Interviewer: The target is a DUF6998 domain-containing protein from Atopobiaceae, possibly a single domain of it: MYELTGRLEKMYPGRHFTPDGHLVGSIGEVFAAERYGISLFRADYETHDGKAPDGRLVQIKATQRRAIAISSEPDYLLVLSIDDRGQLAEVYNGPGRPAWQLVSGRKRPKTGQYQVSLARLRRLNEDVLPEERIPPVA

The starting binder is a nanobody, numbered sequentially along its chain: QVQLVESGGGLVRPGGSLRLSCAASGSTVSDLTVGWYRQAPGKQRELVARIYPGDLFWYADSVKGRFTISRDNAKNAVYLQMNSLKPEDTAVYYCNAFYLPDYKDHYWGQGTQVTVSS

Modelled complex:
């Protein structure tokens, strides 16, 4: 993760590397852990990225693009956007089922990854009840 | 290992500006996630801004548009430019850092006082 970025910077001193999707994803997971108290799992052992303080399993997505990819229905979904200036913002903080229902009727993609637009997720987020959200811890 | 030293705090009138500096040693600041927390008397410490490797960043709603976090790799420092200061910004400001893979292990500075008062 940061070993790759650090290795590239050692190979090319004085150069700064733009975040790739792996780095962006890791930043999203750490942001979620810090802001929402989510305990992160090891990525190679779980279908979800972590567990909220109340025990809900959470899939965390962070993107610089206009959509995210999901492959299955998560119990709970947290989506973060990063704008062209680099600013993180919450897009969706709610149950996974409504987001999955946007795509579950589509033909299965070859990759198994369904694309869900941030615009649609923002609209769904307006319907999430306050008690359904994971509250920030700080 | 990592040591953080804040500077730039002080007394300023409402509407004024201050620039806080966080000088890092023991690590290259470009490898760190660096944040500014503040704590007013009797309140819990709160994160106001954070900058991640790759210069992604986040601001609390209370400071958006007024505060800017930035990184200076040549000086191995992070800055918080605070404009349009209000009395409610009065607090001790702490620099905080961690490596992203070790996000549970935070390094803290000792803090710098910011007072916004007539």
């Amino acid at each position: 993760m940061y070993e790759l970025t650090g290795r590239l910077e050692k190979m090319y001193p004085g150069r700064h590397f733009t975040p790739d999707g792996h780095l962006v994803g890791s930043i999203g997971e750490v942001f979620a852990a810090e802001r929402y108290g989510i305990s992160l799992f090891r990525a190679d052992y779980e279908t979800h990225d972590g567990k909220a303080p109340d025990g809900r399993l959470v899939q965390i997505k962070a993107t610089q693009r206009r959509a995210i990819a999901i492959s299955s229905e998560p119990d709970y979904l947290l989506v973060l956007s990063i704008d062209d200036r680099g600013q993180l913002a919450e897009v969706y903080n709610g149950p996974g089922r409504p987001a999955w229902q946007l795509v579950s009727g589509r033909k299965r993609p070859k990759t198994g990854q369904y694309q869900v637009s941030l615009a649609r997720l923002r609209r769904l987020n307006e319907d999430v009840l306050p008690e359904e959200r994971i509250p920030p811890v700080a | 290992q990592v040591q953080l030293v804040e500077s730039g705090g002080g007394l300023v009138r409402p509407g004024g500006s201050l620039r806080l500096s966080c000088a890092a040693s023991g690590s290259t600041v470009s490898d760190l996630t660096v944040g500014w927390y503040r704590q007013a008397p009797g309140k819990q410490r709160e994160l106001v801004a954070r900058i991640y490797p790759g210069d992604l960043f986040w601001y609390a709603d209370s400071v958006k548009g007024r505060f800017t976090i930035s990184r200076d790799n040549a000086k191995n420092a992070v800055y918080l430019q605070m404009n349009s200061l209000k009395p409610e910004d009065t607090a001790v400001y702490y620099c905080n850092a961690f490596y992203l893979p070790d996000y549970k292990d935070h390094y803290w500075g000792q803090g710098t006082q910011v007072t916004v008062s007539s």

What is the site like?

Designer: It spans helices, strands and adjoining loops, mixing hydrophobic target residues such as Ile27, Val30, Phe31 and Leu88 with charged ones such as Glu34 and Arg35. All structures and binding outcomes here are computed, not measured.

Interviewer: Were the binder to carry Pro53Leu, in CDR2, how would it fare?

Designer: Worse than the starting design, by prediction, so proline stays. Either residue only grazes the target's Leu23 and Ile27, and the contacts don't explain the loss. Proline's rigidity may help shape the loop.

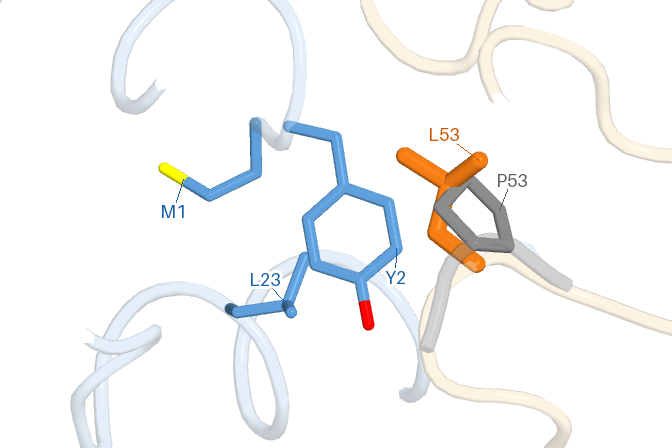
Pro53Leu, with the old side chain in gray, the new one in orange, and target residues Met1, Tyr2 and Leu23 in blue. Here and below, any dashes link polar atoms that lie close in one sampled model; some don't hold up in repeat predictions, and the text doesn't count them.

Interviewer: Does Tyr103Asp, in CDR3, improve recognition of the target?

Designer: No, predicted recognition worsens greatly. Tyrosine lies against the target's Val30, Ala33, Glu34 and Leu40, while aspartate finds no lasting partner. The binder shifts, its Tyr37 and Arg50 engaging Glu34 as His106 lets go. A short, acidic side chain probably suits neither the hydrophobic patch nor the nearby glutamate.

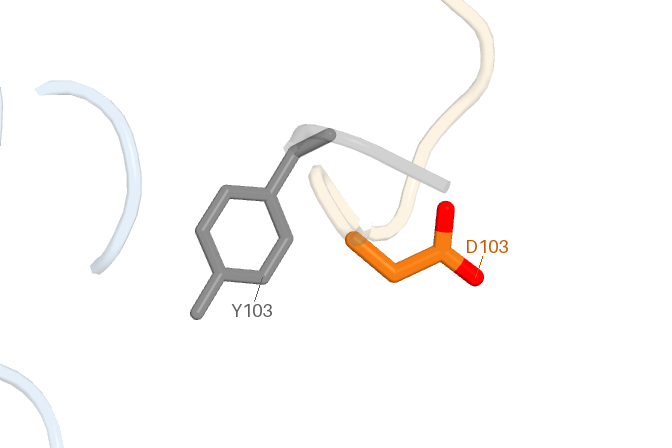
Tyr103Asp, with the old binder laid onto the new pose and no target residue near enough to draw.

Interviewer: Is Tyr103Lys bad news for binding?

Designer: Yes, predicted binding suffers badly, and tyrosine stays. This variant can't be placed reliably on the target, so its contacts are unknown. Since both charges fare poorly, the patch around the target's Val30 probably prefers the ring's broad surface.

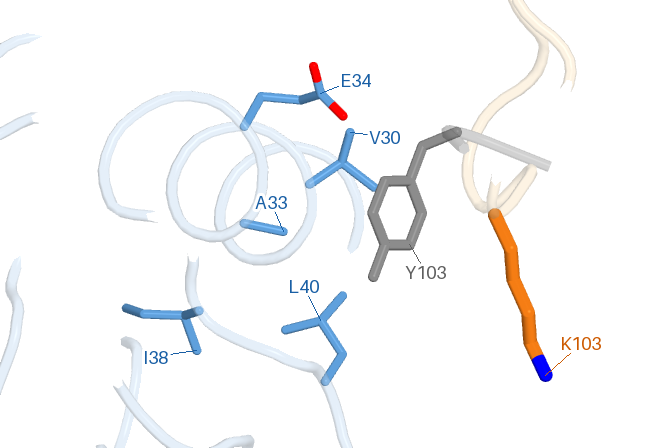
Tyr103Lys laid onto the earlier pose, with target residues Val30, Ala33, Glu34, Ile38 and Leu40.

Interviewer: After Leu56Asn, in CDR2, does the binder attach better?

Designer: No, it is expected to attach far less well. Leucine nestles among the target's Pro19, Ile27, Ile82 and Gly86; with asparagine, no trustworthy pose emerges. The two are similar in size, which suggests the cost lies in burying a polar amide in nonpolar surroundings.

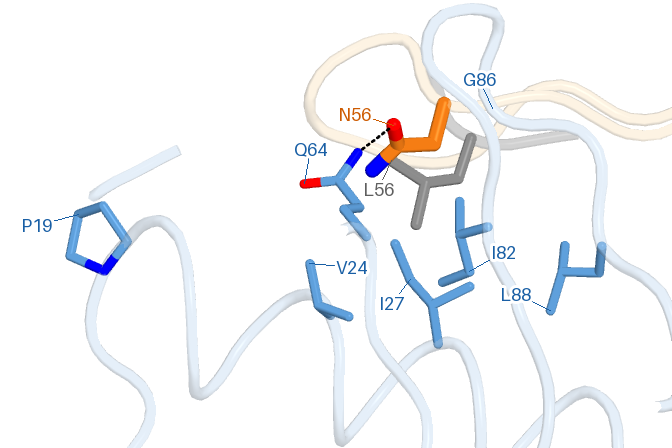
Leu56Asn, with target residues including Pro19, Ile27, Ile82 and Gly86.

Interviewer: Does Tyr52Val, also in CDR2, leave binding unchanged?

Designer: No, computed binding drops sharply, so the starting design remains the incumbent. Tyrosine covers the target's Ile27, Phe31 and Leu88, whereas the valine variant's placement is uncertain. Valine is hydrophobic too, but may be too short to span that surface.

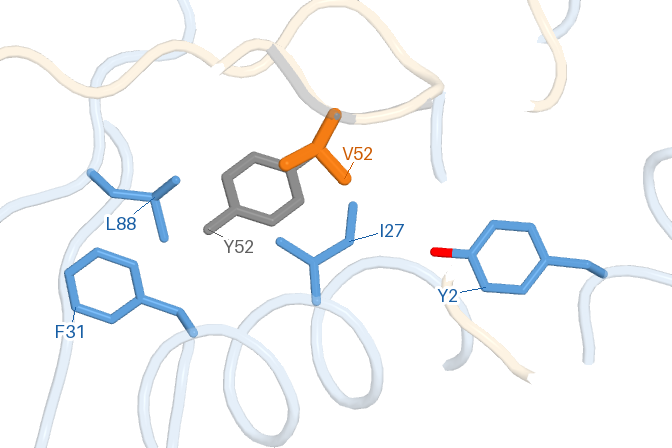
Tyr52Val laid onto the earlier pose, with target residues Tyr2, Ile27, Phe31 and Leu88.

Interviewer: How would Pro101Glu, in CDR3, fare against the incumbent?

Designer: It is predicted to do better, and becomes the incumbent. Neither proline nor glutamate holds a steady contact with the target in this comparison. The pose shifts and the binder's Tyr52 leaves the target's Leu88, but the contacts don't account for the gain.

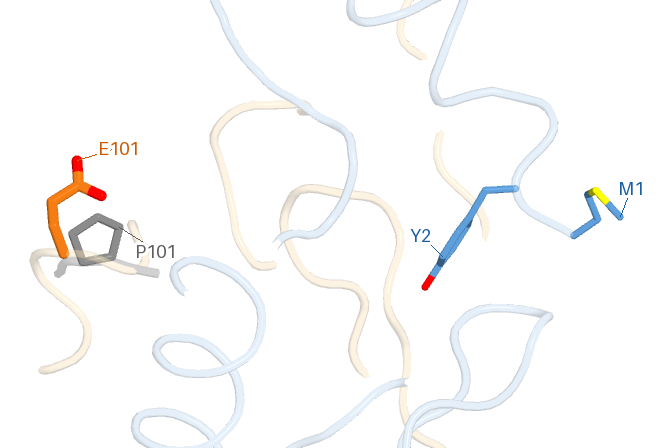
Pro101Glu, with target residues Met1 and Tyr2.

Interviewer: Does adding Leu56Ile confer better recognition?

Designer: Yes, modelled recognition improves, and the substitution is kept. In the incumbent, leucine meets the target's Ile27, Ile82, Gly86 and Leu88; isoleucine retains all but Gly86. It is similarly hydrophobic but branches nearer the backbone, so the benefit may come from shape, as it gains no new partner.

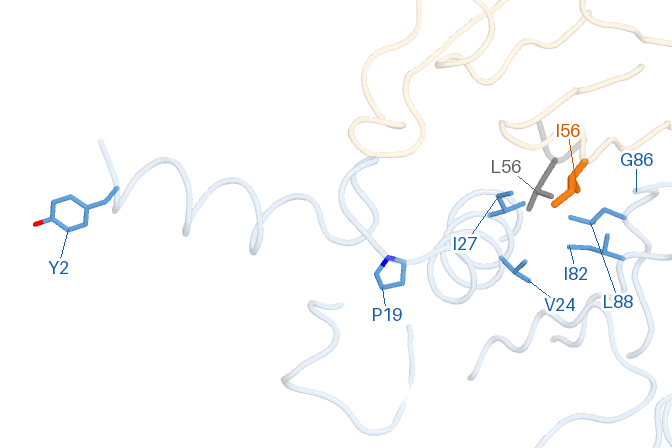
Leu56Ile, with target residues including Ile27, Ile82, Gly86 and Leu88.

Interviewer: Frankly, is His106Arg, in CDR3, bad news?

Designer: No, good news: predicted binding rises, and arginine is carried forward. Histidine's hydrogen bond to the target's Glu34 becomes a salt bridge, plausibly because arginine is longer and reliably positive.

The binder's framework joins in, with Tyr37 hydrogen-bonding to Glu34 and Leu47 touching both Glu34 and the target's Ala138. In exchange, the binder's Leu100 and Tyr103 lose contact with the target's Ser26 and Glu34, respectively.

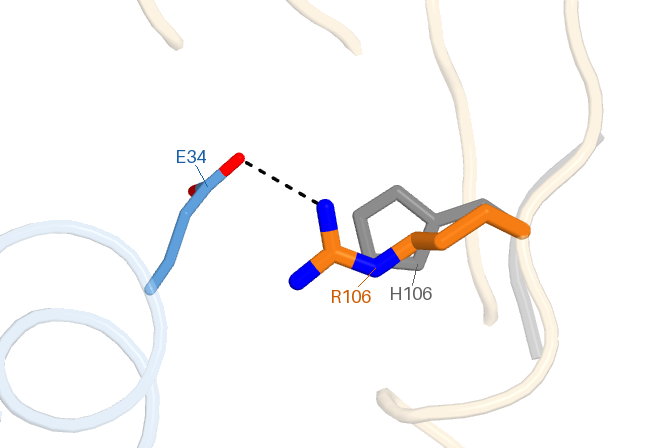
His106Arg, with target residue Glu34.

Interviewer: Can you say whether the binder attaches better after Phe57Asn, in CDR2?

Designer: It is predicted to attach far less well, so phenylalanine stays. Phenylalanine rests along the target's Arg85, Gly86 and Gln87, while its backbone hydrogen-bonds to those of Gly86 and Leu88. Asparagine keeps the bonds but loses the packing, and the binder's Leu47 also disengages. Its Tyr59 reaches Gln87, apparently without making up the difference.

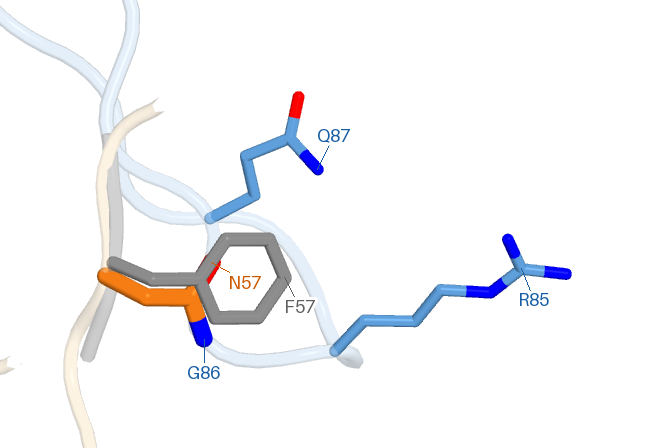
Phe57Asn, with target residues Arg85, Gly86 and Gln87.

Interviewer: Does Tyr52Trp leave binding unchanged?

Designer: Yes, computed binding is about the same, and the incumbent stands. Tryptophan keeps the target's Ile27 and Phe31 and adds Leu88, which the binder's Ile56 then loses. CDR3 also picks up the target's Leu8 and Tyr12. The larger ring seems to fit, but these extra contacts bring no clear advantage.

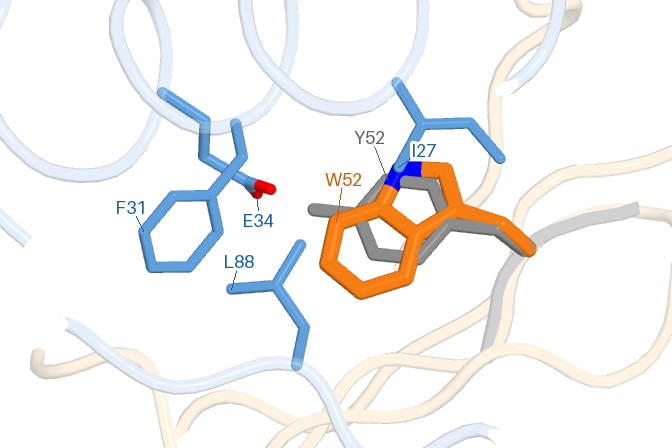
Tyr52Trp, with target residues Ile27, Phe31, Glu34 and Leu88.

Interviewer: Were the binder to carry Phe98Leu, in CDR3, how would it compare?

Designer: It is expected to be on par with the incumbent, and isn't adopted. Both side chains touch the target's Val30, suggesting that this hydrophobic contact needs no ring. The binder's Glu101, which by now packs and forms a salt bridge with the target's Arg7, loses that partner at no evident net cost.

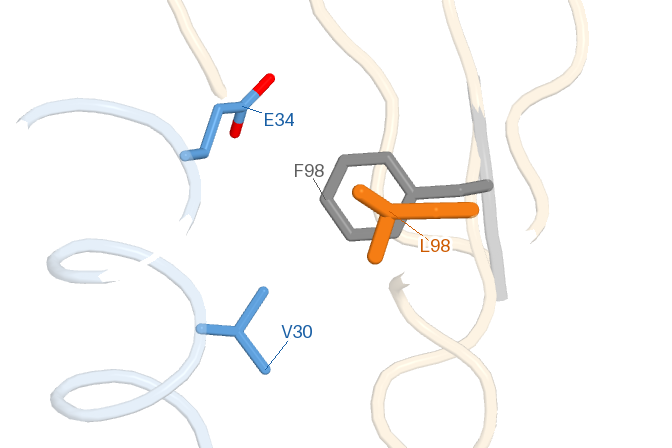
Phe98Leu, with target residues Val30 and Glu34.

Interviewer: Does Arg106Glu improve recognition?

Designer: No, predicted recognition worsens. The salt bridge with the target's Glu34 gives way to two negative charges close together, which probably repel. The binder's Leu100 regains the target's Ser26, but the framework loses the Tyr37 hydrogen bond and the Leu47 contacts.

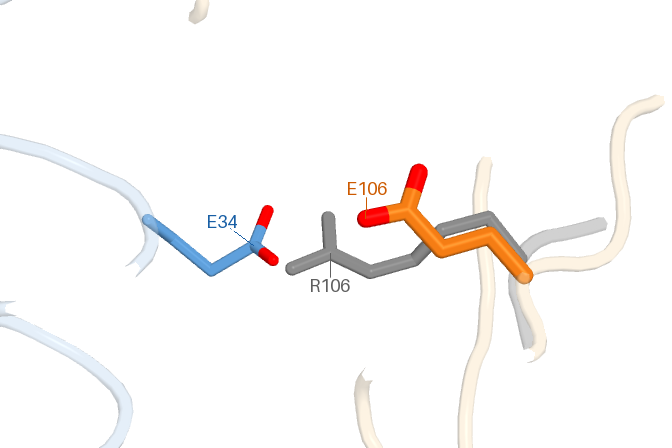
Arg106Glu, with target residue Glu34.

Interviewer: And is Arg106Lys bad news for binding?

Designer: Yes, modelled binding suffers, so arginine stays. Lysine still forms the salt bridge with the target's Glu34, yet the same framework contacts disappear. Charge alone therefore seems insufficient. Arginine's flat guanidinium group may support an arrangement around Glu34 that histidine, glutamate and lysine do not.

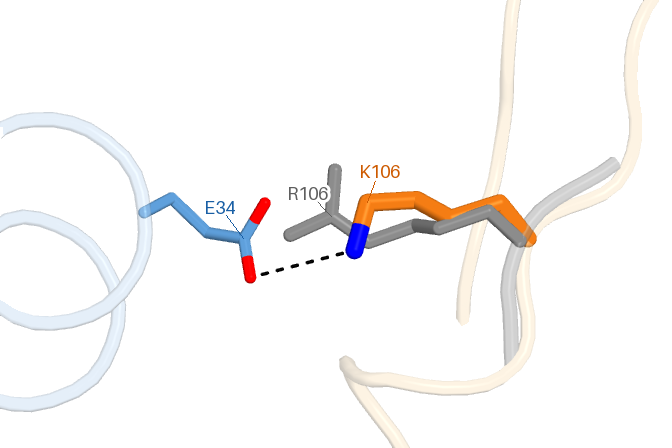
Arg106Lys, with target residue Glu34.

Interviewer: With Tyr52Phe, does the binder attach better than before?

Designer: No, it is predicted to attach about as before, and tyrosine is retained. Both rings sit against the target's Ile27 and Phe31, so the hydroxyl looks dispensable. Taken with tryptophan and valine, this points to a need for a large, probably aromatic, side chain.

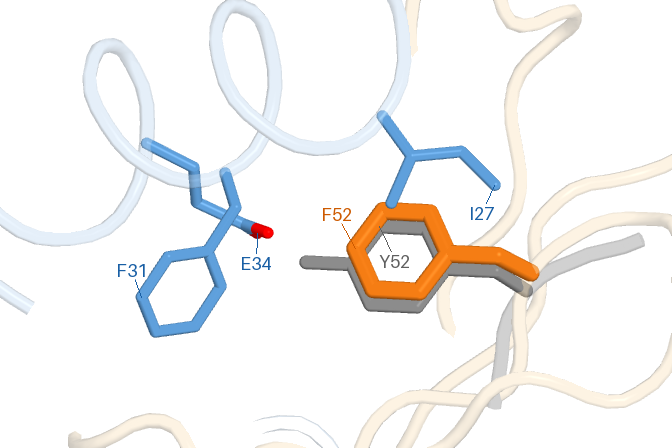
Tyr52Phe, with target residues Ile27, Phe31 and Glu34.

Interviewer: Does Phe57Thr leave binding where it is?

Designer: No, computed binding goes down, and the incumbent holds. Like asparagine, threonine preserves the backbone bonds to the target's Gly86 and Leu88 but gives up the packing along Arg85 to Gln87. Again the binder's Leu47 detaches and its Tyr59 meets Gln87. The missing ring probably explains both losses, though the contacts don't show why threonine costs less.

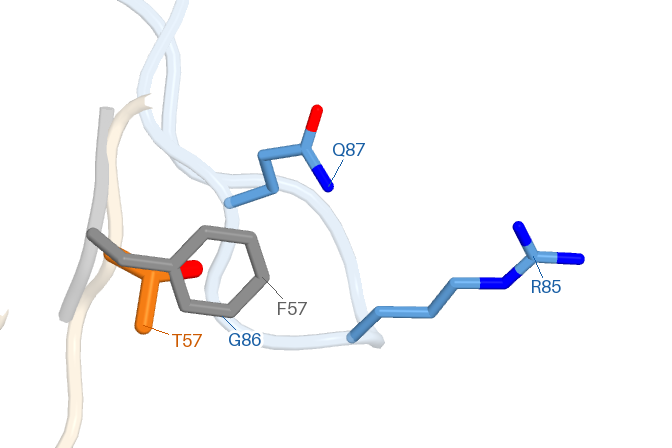
Phe57Thr, with target residues Arg85, Gly86 and Gln87.

Interviewer: Which design comes out best overall?

Designer: The one carrying Leu56Ile, Pro101Glu and His106Arg. It is predicted to bind far better than the start, with a confidently modelled interface. In it, the binder's Glu101 lies against the target's Arg7, Leu8 and Met11, forming a salt bridge with Arg7. The binder's Tyr37, Leu47, Arg50 and Arg106 gather around the target's Glu34, both arginines making salt bridges.

Its sequence is: QVQLVESGGGLVRPGGSLRLSCAASGSTVSDLTVGWYRQAPGKQRELVARIYPGDIFWYADSVKGRFTISRDNAKNAVYLQMNSLKPEDTAVYYCNAFYLEDYKDRYWGQGTQVTVSS

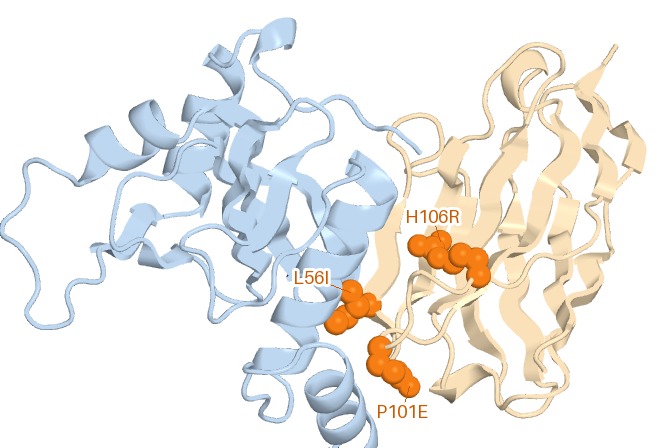
The final complex, with the target in pale blue, the binder in pale orange and the side chains changed from the start as orange spheres.

Interviewer: So what does this target want from a binder?

Designer: The predictions favor a hydrophobic CDR2 over the target's Ile27, Phe31, Ile82 and Leu88: an aromatic ring at binder position 52 and isoleucine at 56, alongside the untested Trp58. Phenylalanine at 57 adds packing to the backbone pairing with the target's strand.

In CDR3 they favor tyrosine at 103 on the patch around the target's Val30, either phenylalanine or leucine at 98, and specifically arginine at 106, facing the target's Glu34. Glutamate is preferred to proline at 101, for uncertain reasons.

They argue against leucine at 53, shrinking 52 to valine, small polar residues at 56 or 57, either charge at 103, and glutamate or even lysine in place of Arg106.